User: What surface of this tail fiber protein does the antibody Fv cover?
Target: MKITHKKEEVTTVDLNSLPSGTVFRFPDNTTLYVKGSVSESPNVTINSDRAITLRLSDGNVTAPSIWCRVIPVSAELLVDNT
Starting heavy and light chains: VH: QVQLKQSDAELVKPGASVKISCKASGYTFPYELIHWVKQKPEQGLDWIGYITLGFGITKYNEKFKDKVTLTADKSSSTASMHLNSLTSEDSAVYFCKRTGVHDDYWGQGTTLTVSS VL: DILMTQSHKFMSTSVGDRVSITCKASQDISNFVAWYQQKPGRSPKVLIYSATNRATGVPDRFTGSGSGTDFTLTISNVQSEDLTDYFCQQSRSPLLTFGVGTKLELK

Co-folded model of the target and the binder:
């Protein structure tokens, strides 16, 4: 059986357009990220055309271009206080 | 660290087509933008467009949209620029580039000479 | 398009001097400016990112300043190897634009 994956027609936005705290994914990928901020960390310096992001699957910090095309994801964090 | 290695210089005749490649190695993030830039001798830099390696999302400078086609091969981490219907105005050095966190990464440049 | 204007195509200086190269954006681009050095036959080398931050391995004599529309690259204690081309780039948009460059030459 031959399996062919066609390109998904999904509306993407610039990573720069997302507020800090927004969960997102990259096209063709289910891995979730959250957009961070360094506004309360003045000694942390990165190129202004980069965003600080956290990969939710393993906590890895990444700094993709703010112009990367991404898909915002509506998400809730469920906390078990037991 | 990230390195961008471009294909060798090309000498071609007017009317032909050419493909210039840019291979990314080191830490590569497939959703990063690879930009292409043209530099004619003794002149400034013209932005051509960008492509993402993993998804092939492109954007073109309107000036180049009928001249250039950008492609990407995710498995080899290679972006390619195809120029068609070459004229002497296309003779230039072509660079690929991407930004880093505290730095910038440029290919070594590919010289294209269109000679009758 | 966001235009980046370098008002001087050529600037004369002497080794040991202090020189400032300017770049003006056609609209507010915050700090989305990089400065490049390019020697003949080579690819550009980034000196300054985000208007004011030195890139890895760039000597202290290179400093960037400015925000909004007016940006300056300052070279203190100019060395002979600094007598080459310098240009600015904006990245406020993914549609990159570059200044035409300023050639720093011996007086």
């Amino acid at each position: 059986m031959k399996i062919t994956h066609k390109k998904e027609e999904v509306t993407t936005v610039d990573l720069n357009s997302l507020p800090s705290g927004t969960v997102f994914r990259f096209p063709d990928n289910t891995t979730l990220y959250v957009k961070g901020s360094v506004s309360e960390s003045p000694n942390v310096t990165i190129n202004s055309d980069r965003a600080i992001t956290l990969r939710l699957s393993d906590g890895n910090v990444t700094a993709p271009s703010i112009w990367c095309r991404v898909i915002p994801v509506s998400a809730e964090l469920l906390v078990d206080n037991t | 660290q990230v390195q961008l290695k471009q294909s060798d210089a090309e000498l071609v005749k007017p009317g032909a087509s050419v493909k210039i490649s840019c291979k990314a190695s080191g830490y590569t993030f497939p959703y990063e933008l690879i930009h292409w830039v043209k530099q004619k001798p003794e002149q400034g830099l013209d932005w051509i467009g960008y492509i993402t390696l993993g998804f092939g999302i492109t954007k073109y400078n309107e000036k180049f949209k009928d001249k250039v086609t950008l492609t990407a091969d995710k498995s080899s981490s290679t972006a390619s620029m195809h120029l068609n219907s070459l004229t002497s105005e296309d003779s230039a050095v072509y660079f690929c580039k991407r930004t880093g966190v505290h730095d910038d990464y440029w290919g070594q440049g590919t010289t294209l000479t269109v000679s009758s | 398009d966001i235009l980046m204007t370098q008002s001087h195509k050529f600037m004369s200086t002497s080794v040991g001097d202090r020189v400032s190269i300017t770049c003006k954006a056609s609209q507010d681009i915050s700090n989305f400016v990089a400065w490049y050095q390019q020697k003949p036959g080579r690819s550009p080398k980034v000196l300054i990112y985000s208007a004011t931050n030195r890139a890895t391995g760039v000597p202290d004599r290179f400093t960037g300043s400015g925000s909004g529309t007016d940006f300056t690259l300052t070279i203190s204690n100019v060395q002979s190897e600094d007598l080459t081309d310098y240009f600015c780039q904006q990245s406020r948009s993914p549609l990159l634009t570059f200044g035409v460059g300023t050639k720093l030459e011996l007086k």

Advisor: Mostly loops: target Phe26 to Asn29, Thr45 to Arg50, and Ala63 to Arg69. Numbering runs sequentially along each chain. All structures and binding outcomes here come from computer predictions rather than measurements.

User: What does heavy Gly54 to Thr do?

Advisor: The design ranks about the same. Both residues only graze target Asp28 from CDR-H2, so the added side chain finds little to hold. Elsewhere, light Asn31 loses its hydrogen bond to target Ser48. The parent sequence stays.

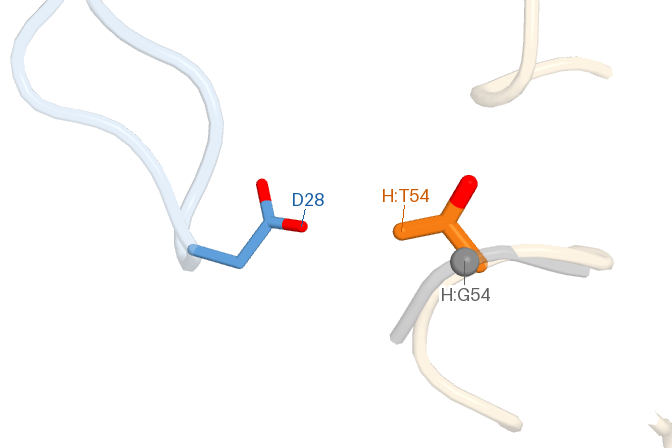
Heavy Gly54 to Thr near target Asp28, with the old side chain gray, the new orange and target residues blue. The close-ups each come from a single predicted structure, whose polar contacts are dashed; only those that persist from model to model count as bonds in the text.

User: And light Arg92 to Tyr?

Advisor: Predicted affinity hardly moves, so the mutation is dropped. This CDR-L3 position looks peripheral: Arg brushes target Asn16 and Trp67, and Tyr only Trp67. Heavy Thr99 gains a hydrogen bond to target Asp49, while light Asn31 again loses its own.

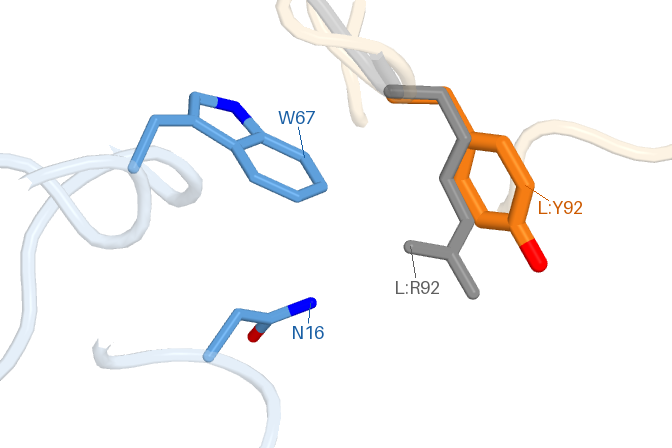
Light Arg92 to Tyr near target Asn16 and Trp67.

User: How about heavy Phe55 to Lys with light Ser91 to Tyr?

Advisor: The ranking is essentially unchanged, and neither is kept. Heavy Lys55 still lies against target Pro27 and Asp28, adding a salt bridge to the latter. Light Tyr91 trades hydrogen bonds with target Asp49 and Trp67 for one with Asn47, and rests against Asn47 and Asp49. Gains and losses may cancel.

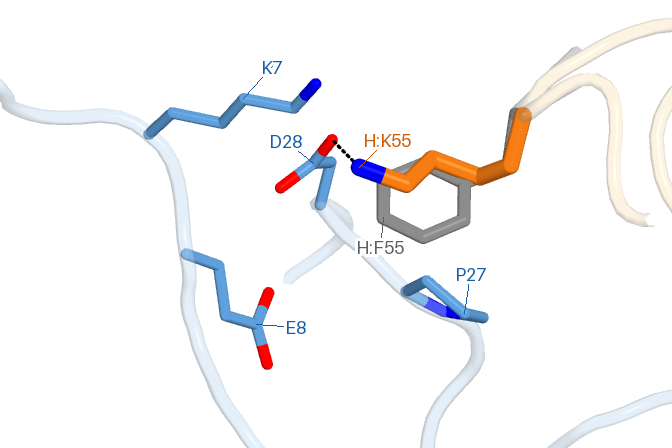
Heavy Phe55 to Lys near target Pro27 and Asp28.

User: What happens with heavy Thr99 to Gly?

Advisor: This design ranks better and becomes the parent sequence. In CDR-H3, Thr contacts target Asp49 and hydrogen-bonds to Arg50, whereas Gly only skims Arg50. Heavy Gly100 also loses a backbone hydrogen bond to target Asn47. However, heavy Leu33 now reaches target Ser65, heavy Ile57 reaches Pro27, and light Tyr49 reaches Thr45. Removing the side chain may let the surrounding loops settle closer.

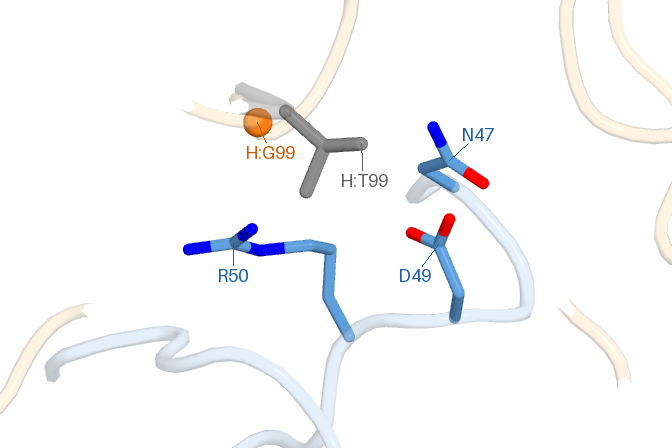
Heavy Thr99 to Gly beside target Asn47, Asp49 and Arg50.

User: What about heavy Gly100 to Glu with light Ser50 to Pro?

Advisor: Predicted affinity falls sharply, with no reliable binding arrangement, so both are discarded. In the parent sequence, heavy Gly100 sits near target Asn47 and Arg50, and light Ser50, in CDR-L2, hydrogen-bonds to target Ser48 and its backbone. Glu might crowd the site and Pro lacks Ser's hydroxyl; either could be responsible.

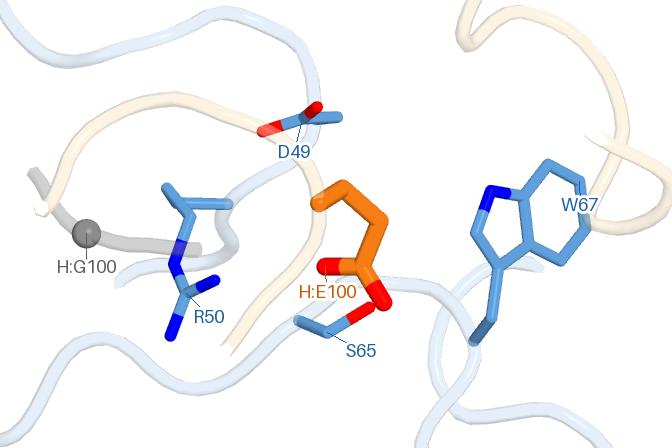
Heavy Gly100 to Glu, overlaid on the parent complex near target Asp49 and Arg50.

User: And heavy Val101 to Ile?

Advisor: It ranks level with the parent sequence, which stays. Both residues nestle against target Ile46 and form a backbone-to-backbone hydrogen bond with Asn47, a bond that needs no particular side chain. The longer Ile also reaches target Ala63, but heavy Ile57 loses contact with Pro27.

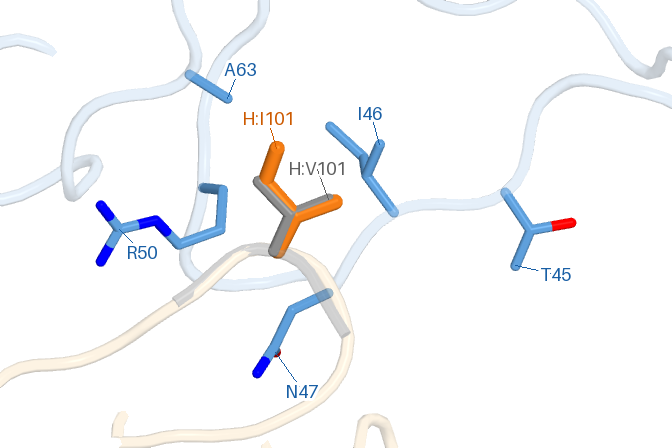
Heavy Val101 to Ile beside target Ile46, Asn47 and Ala63.

User: How does light Ser50 to Ala with light Pro94 to Thr fare?

Advisor: It ranks far worse and is set aside; the complex cannot be modelled with confidence. Ala removes the hydroxyl facing target Ser48, and Thr replaces a rigid CDR-L3 ring that rests on target Trp67. Either loss could matter.

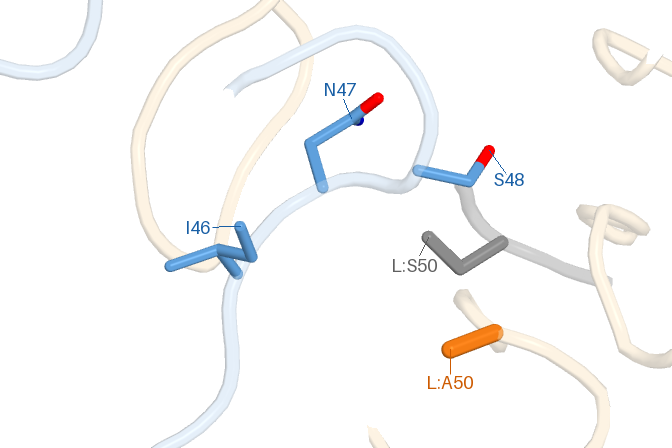
Light Ser50 to Ala beside target Ile46, Asn47 and Ser48.

User: What about heavy Tyr50 to Val with heavy His102 to Phe?

Advisor: The pair is expected to reduce affinity greatly, leaving no dependable model, and is dropped. Heavy His102 hydrogen-bonds to the backbone of target Thr45, which a Phe ring cannot do. Heavy Tyr50 only brushes target Trp67 and Arg69, though it might support neighboring loops.

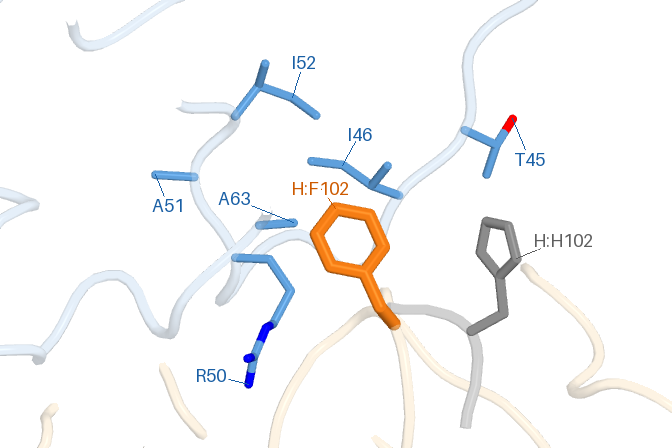
Heavy His102 to Phe, overlaid on the parent complex near target Thr45 and Ile46.

User: And heavy Tyr31 to Arg with light Pro94 to Leu?

Advisor: Predicted affinity falls steeply, the placement becomes uncertain, and neither is retained. Heavy Tyr31, in CDR-H1, lies against target Phe26 and hydrogen-bonds to Asn29, a double role that flexible, charged Arg may fill poorly. Leu also replaces the proline against target Trp67, so the cause is ambiguous.

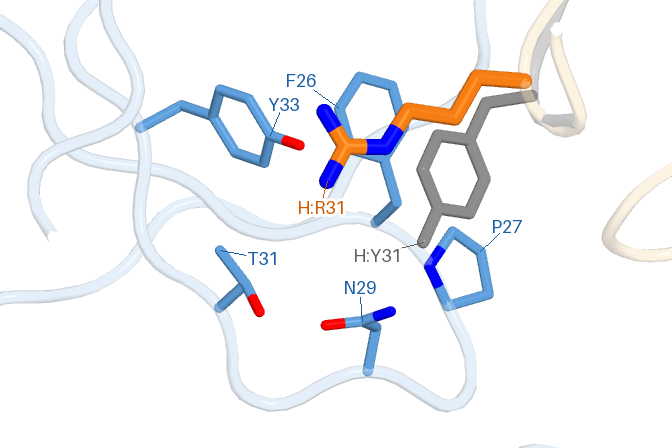
Heavy Tyr31 to Arg, overlaid on the parent complex near target Phe26 and Asn29.

User: What comes of heavy Glu32 to Asp with light Phe32 to Tyr?

Advisor: Predicted affinity rises, and both enter the parent sequence. Heavy Asp32 keeps the salt bridge to target Arg50 and the hydrogen bond to the Ser65 backbone, and adds contact with Pro64. Light Tyr32 covers target Ser48, Asp49 and Ile66 as Phe does, while heavy Ile57 slips off Pro27. The shorter acid may fit more snugly, but neither mutation can be credited alone.

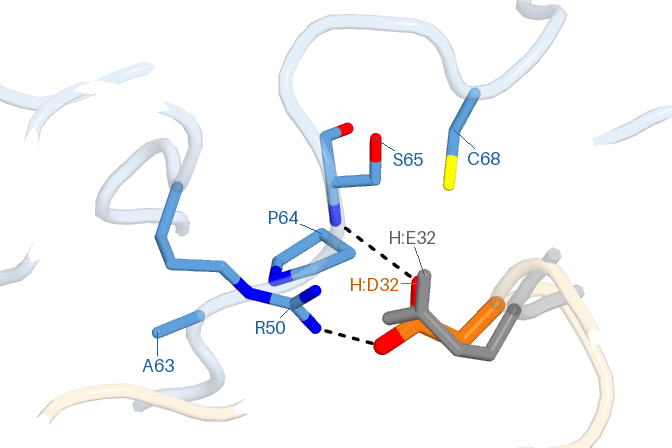
Heavy Glu32 to Asp beside target Arg50, Pro64 and Ser65.

User: Then heavy Asp32 to Val?

Advisor: The design ranks far worse, with no trustworthy complex, so Asp stays. Val is similar in size but cannot pair with target Arg50 or make side-chain hydrogen bonds. Since Glu and Asp both suit this position, the carboxylate is probably what matters.

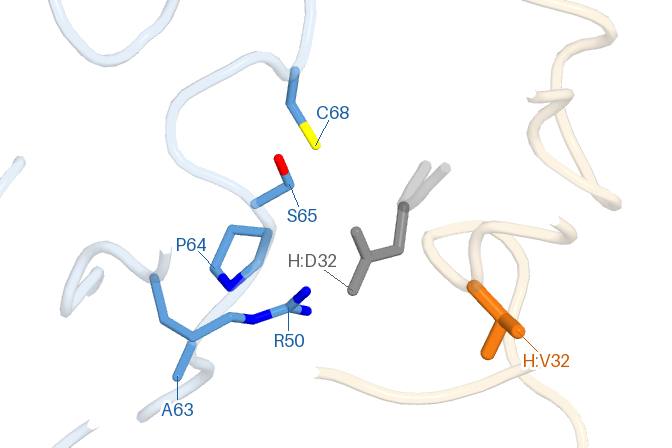
Heavy Asp32 to Val, overlaid on the parent complex near target Arg50 and Ser65.

User: How about heavy Tyr31 to Val with light Tyr49 to Thr?

Advisor: These mutations are expected to reduce affinity substantially and are not kept. Heavy Val31 still touches target Phe26 but loses Asn29 entirely. In the framework, light Thr49 gains a hydrogen bond to target Asn47 but no longer reaches Thr45. Heavy Asp32 also leaves target Pro64, and light Asn31 loses its bond to Ser48. The small side chains seem unable to span what the rings cover.

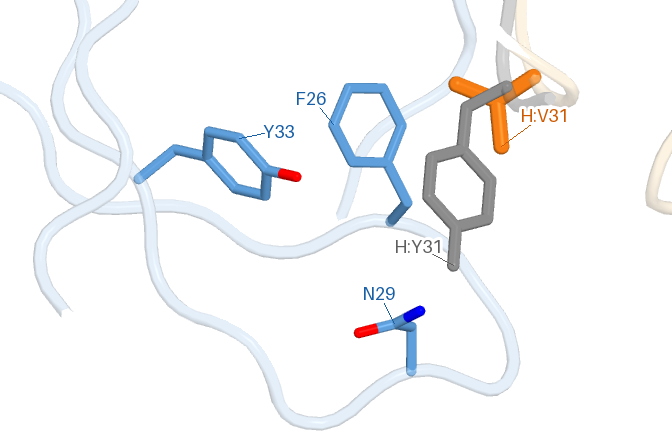
Heavy Tyr31 to Val near target Phe26 and Asn29.

User: And heavy Val101 to Ile with light Tyr49 to Phe?

Advisor: Predicted affinity holds steady, as does the parent sequence. Heavy Ile101 again adds target Ala63. Light Phe49 keeps target Thr45 and Asn47 and adds Ile46, while light Asn53 picks up Thr45. The hydroxyl of light Tyr49 appears dispensable here.

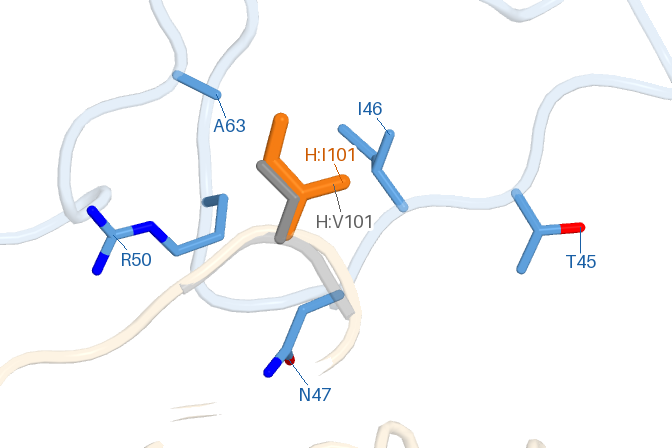
Heavy Val101 to Ile near target Thr45, Ile46 and Ala63.

User: What does heavy Gly100 to Asn with light Ser50 to Ile do?

Advisor: It ranks far worse, yields no convincing bound structure and is discarded. Asn adds bulk near target Asn47 and Arg50, while Ile puts a hydrocarbon where Ser hydrogen-bonds to target Ser48. Crowding or lost bonds could each explain it.

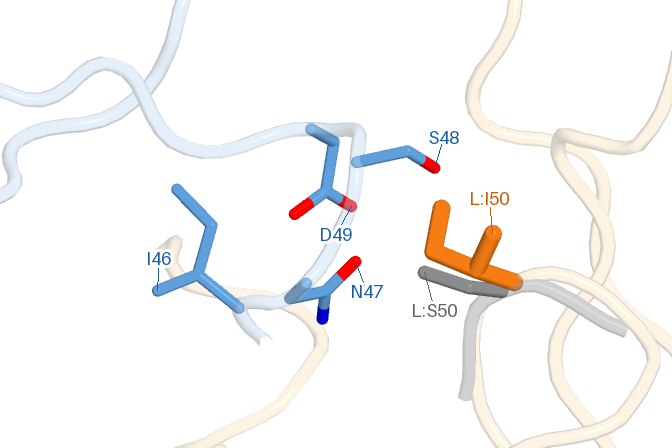
Light Ser50 to Ile, overlaid on the parent complex near target Asn47 and Ser48.

User: What about heavy Phe55 to Ser with heavy Ile57 to Asp?

Advisor: Together they are expected to enhance affinity, and both join the parent sequence. In CDR-H2, heavy Ser55 retains only a faint touch of target Pro27, where Phe makes firm contact. Heavy Asp57 lies against target Arg69, as Ile does. Opposite charges may help, but no salt bridge is modelled, and the contacts do not clearly explain the gain.

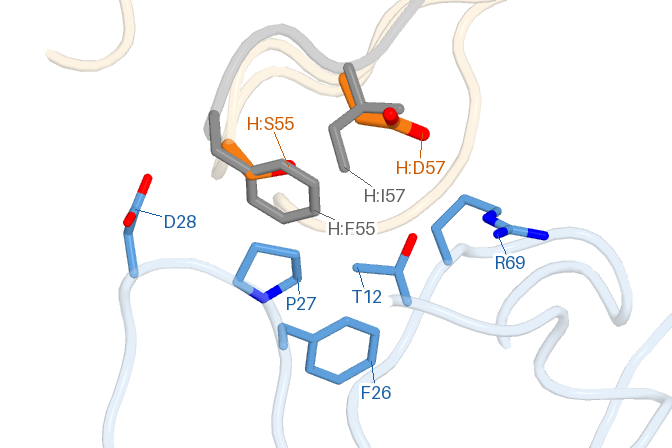
Heavy Phe55 to Ser and Ile57 to Asp near target Pro27 and Arg69.

User: And heavy Phe29 to Tyr with light Ser50 to Ala?

Advisor: Predicted affinity falls, so neither is adopted. Heavy Phe29 sits among target Phe26, Tyr33, Thr62 and Pro64; Tyr keeps only Pro64, perhaps because its hydroxyl fits that largely nonpolar patch poorly. Light Ala50 loses the hydrogen bonds to target Asn47 and Ser48. New bonds from heavy Gly100, light Asn31 and light Tyr49 apparently do not compensate.

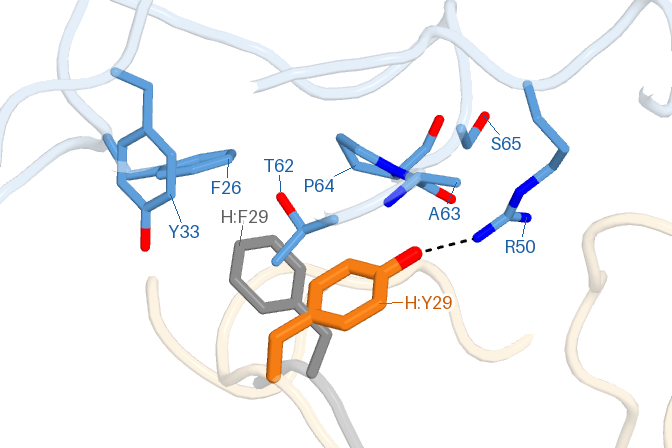
Heavy Phe29 to Tyr among target Phe26, Tyr33, Thr62 and Pro64.

User: Which design is best overall, and what does this target want?

Advisor: The best carries heavy Glu32 to Asp, Phe55 to Ser, Ile57 to Asp and Thr99 to Gly, plus light Phe32 to Tyr. It ranks far better than the start, with a confidently predicted interface.
Its sequences: VH: QVQLKQSDAELVKPGASVKISCKASGYTFPYDLIHWVKQKPEQGLDWIGYITLGSGDTKYNEKFKDKVTLTADKSSSTASMHLNSLTSEDSAVYFCKRGGVHDDYWGQGTTLTVSS VL: DILMTQSHKFMSTSVGDRVSITCKASQDISNYVAWYQQKPGRSPKVLIYSATNRATGVPDRFTGSGSGTDFTLTISNVQSEDLTDYFCQQSRSPLLTFGVGTKLELK

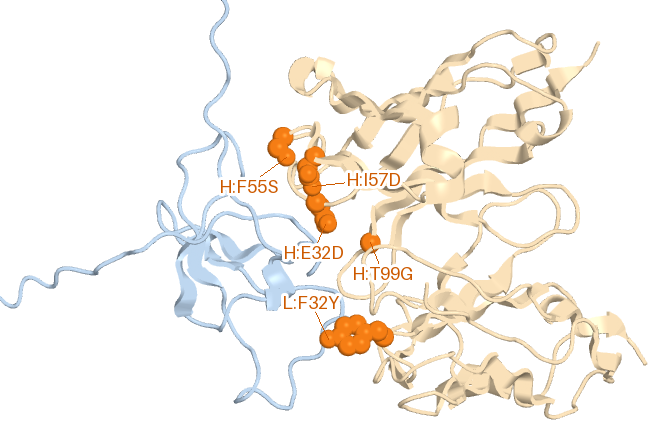
The final complex, with the target pale blue, the binder pale orange and mutated side chains as orange spheres.

The predictions favor an acid at heavy 32 facing target Arg50, Gly at heavy 99, and Val or Ile at heavy 101 against target Ile46. Polar Ser55 and Asp57 in the heavy chain are favored as a pair.

On evidence from paired mutations, they also favor aromatic rings at heavy 29 and 31 around target Phe26, at light 32 over Ser48 and Asp49, and at light 49 against Thr45 and Asn47. Light Ser50 and heavy His102 supply hydrogen bonds, and light Pro94 rests on target Trp67.

The clearest thing to avoid is losing the acid at heavy 32. Every design replacing light Ser50, light Pro94, heavy Tyr31 or heavy Gly100 also ranks worse, though always alongside another mutation. Extra contacts alone do not reliably raise predicted affinity.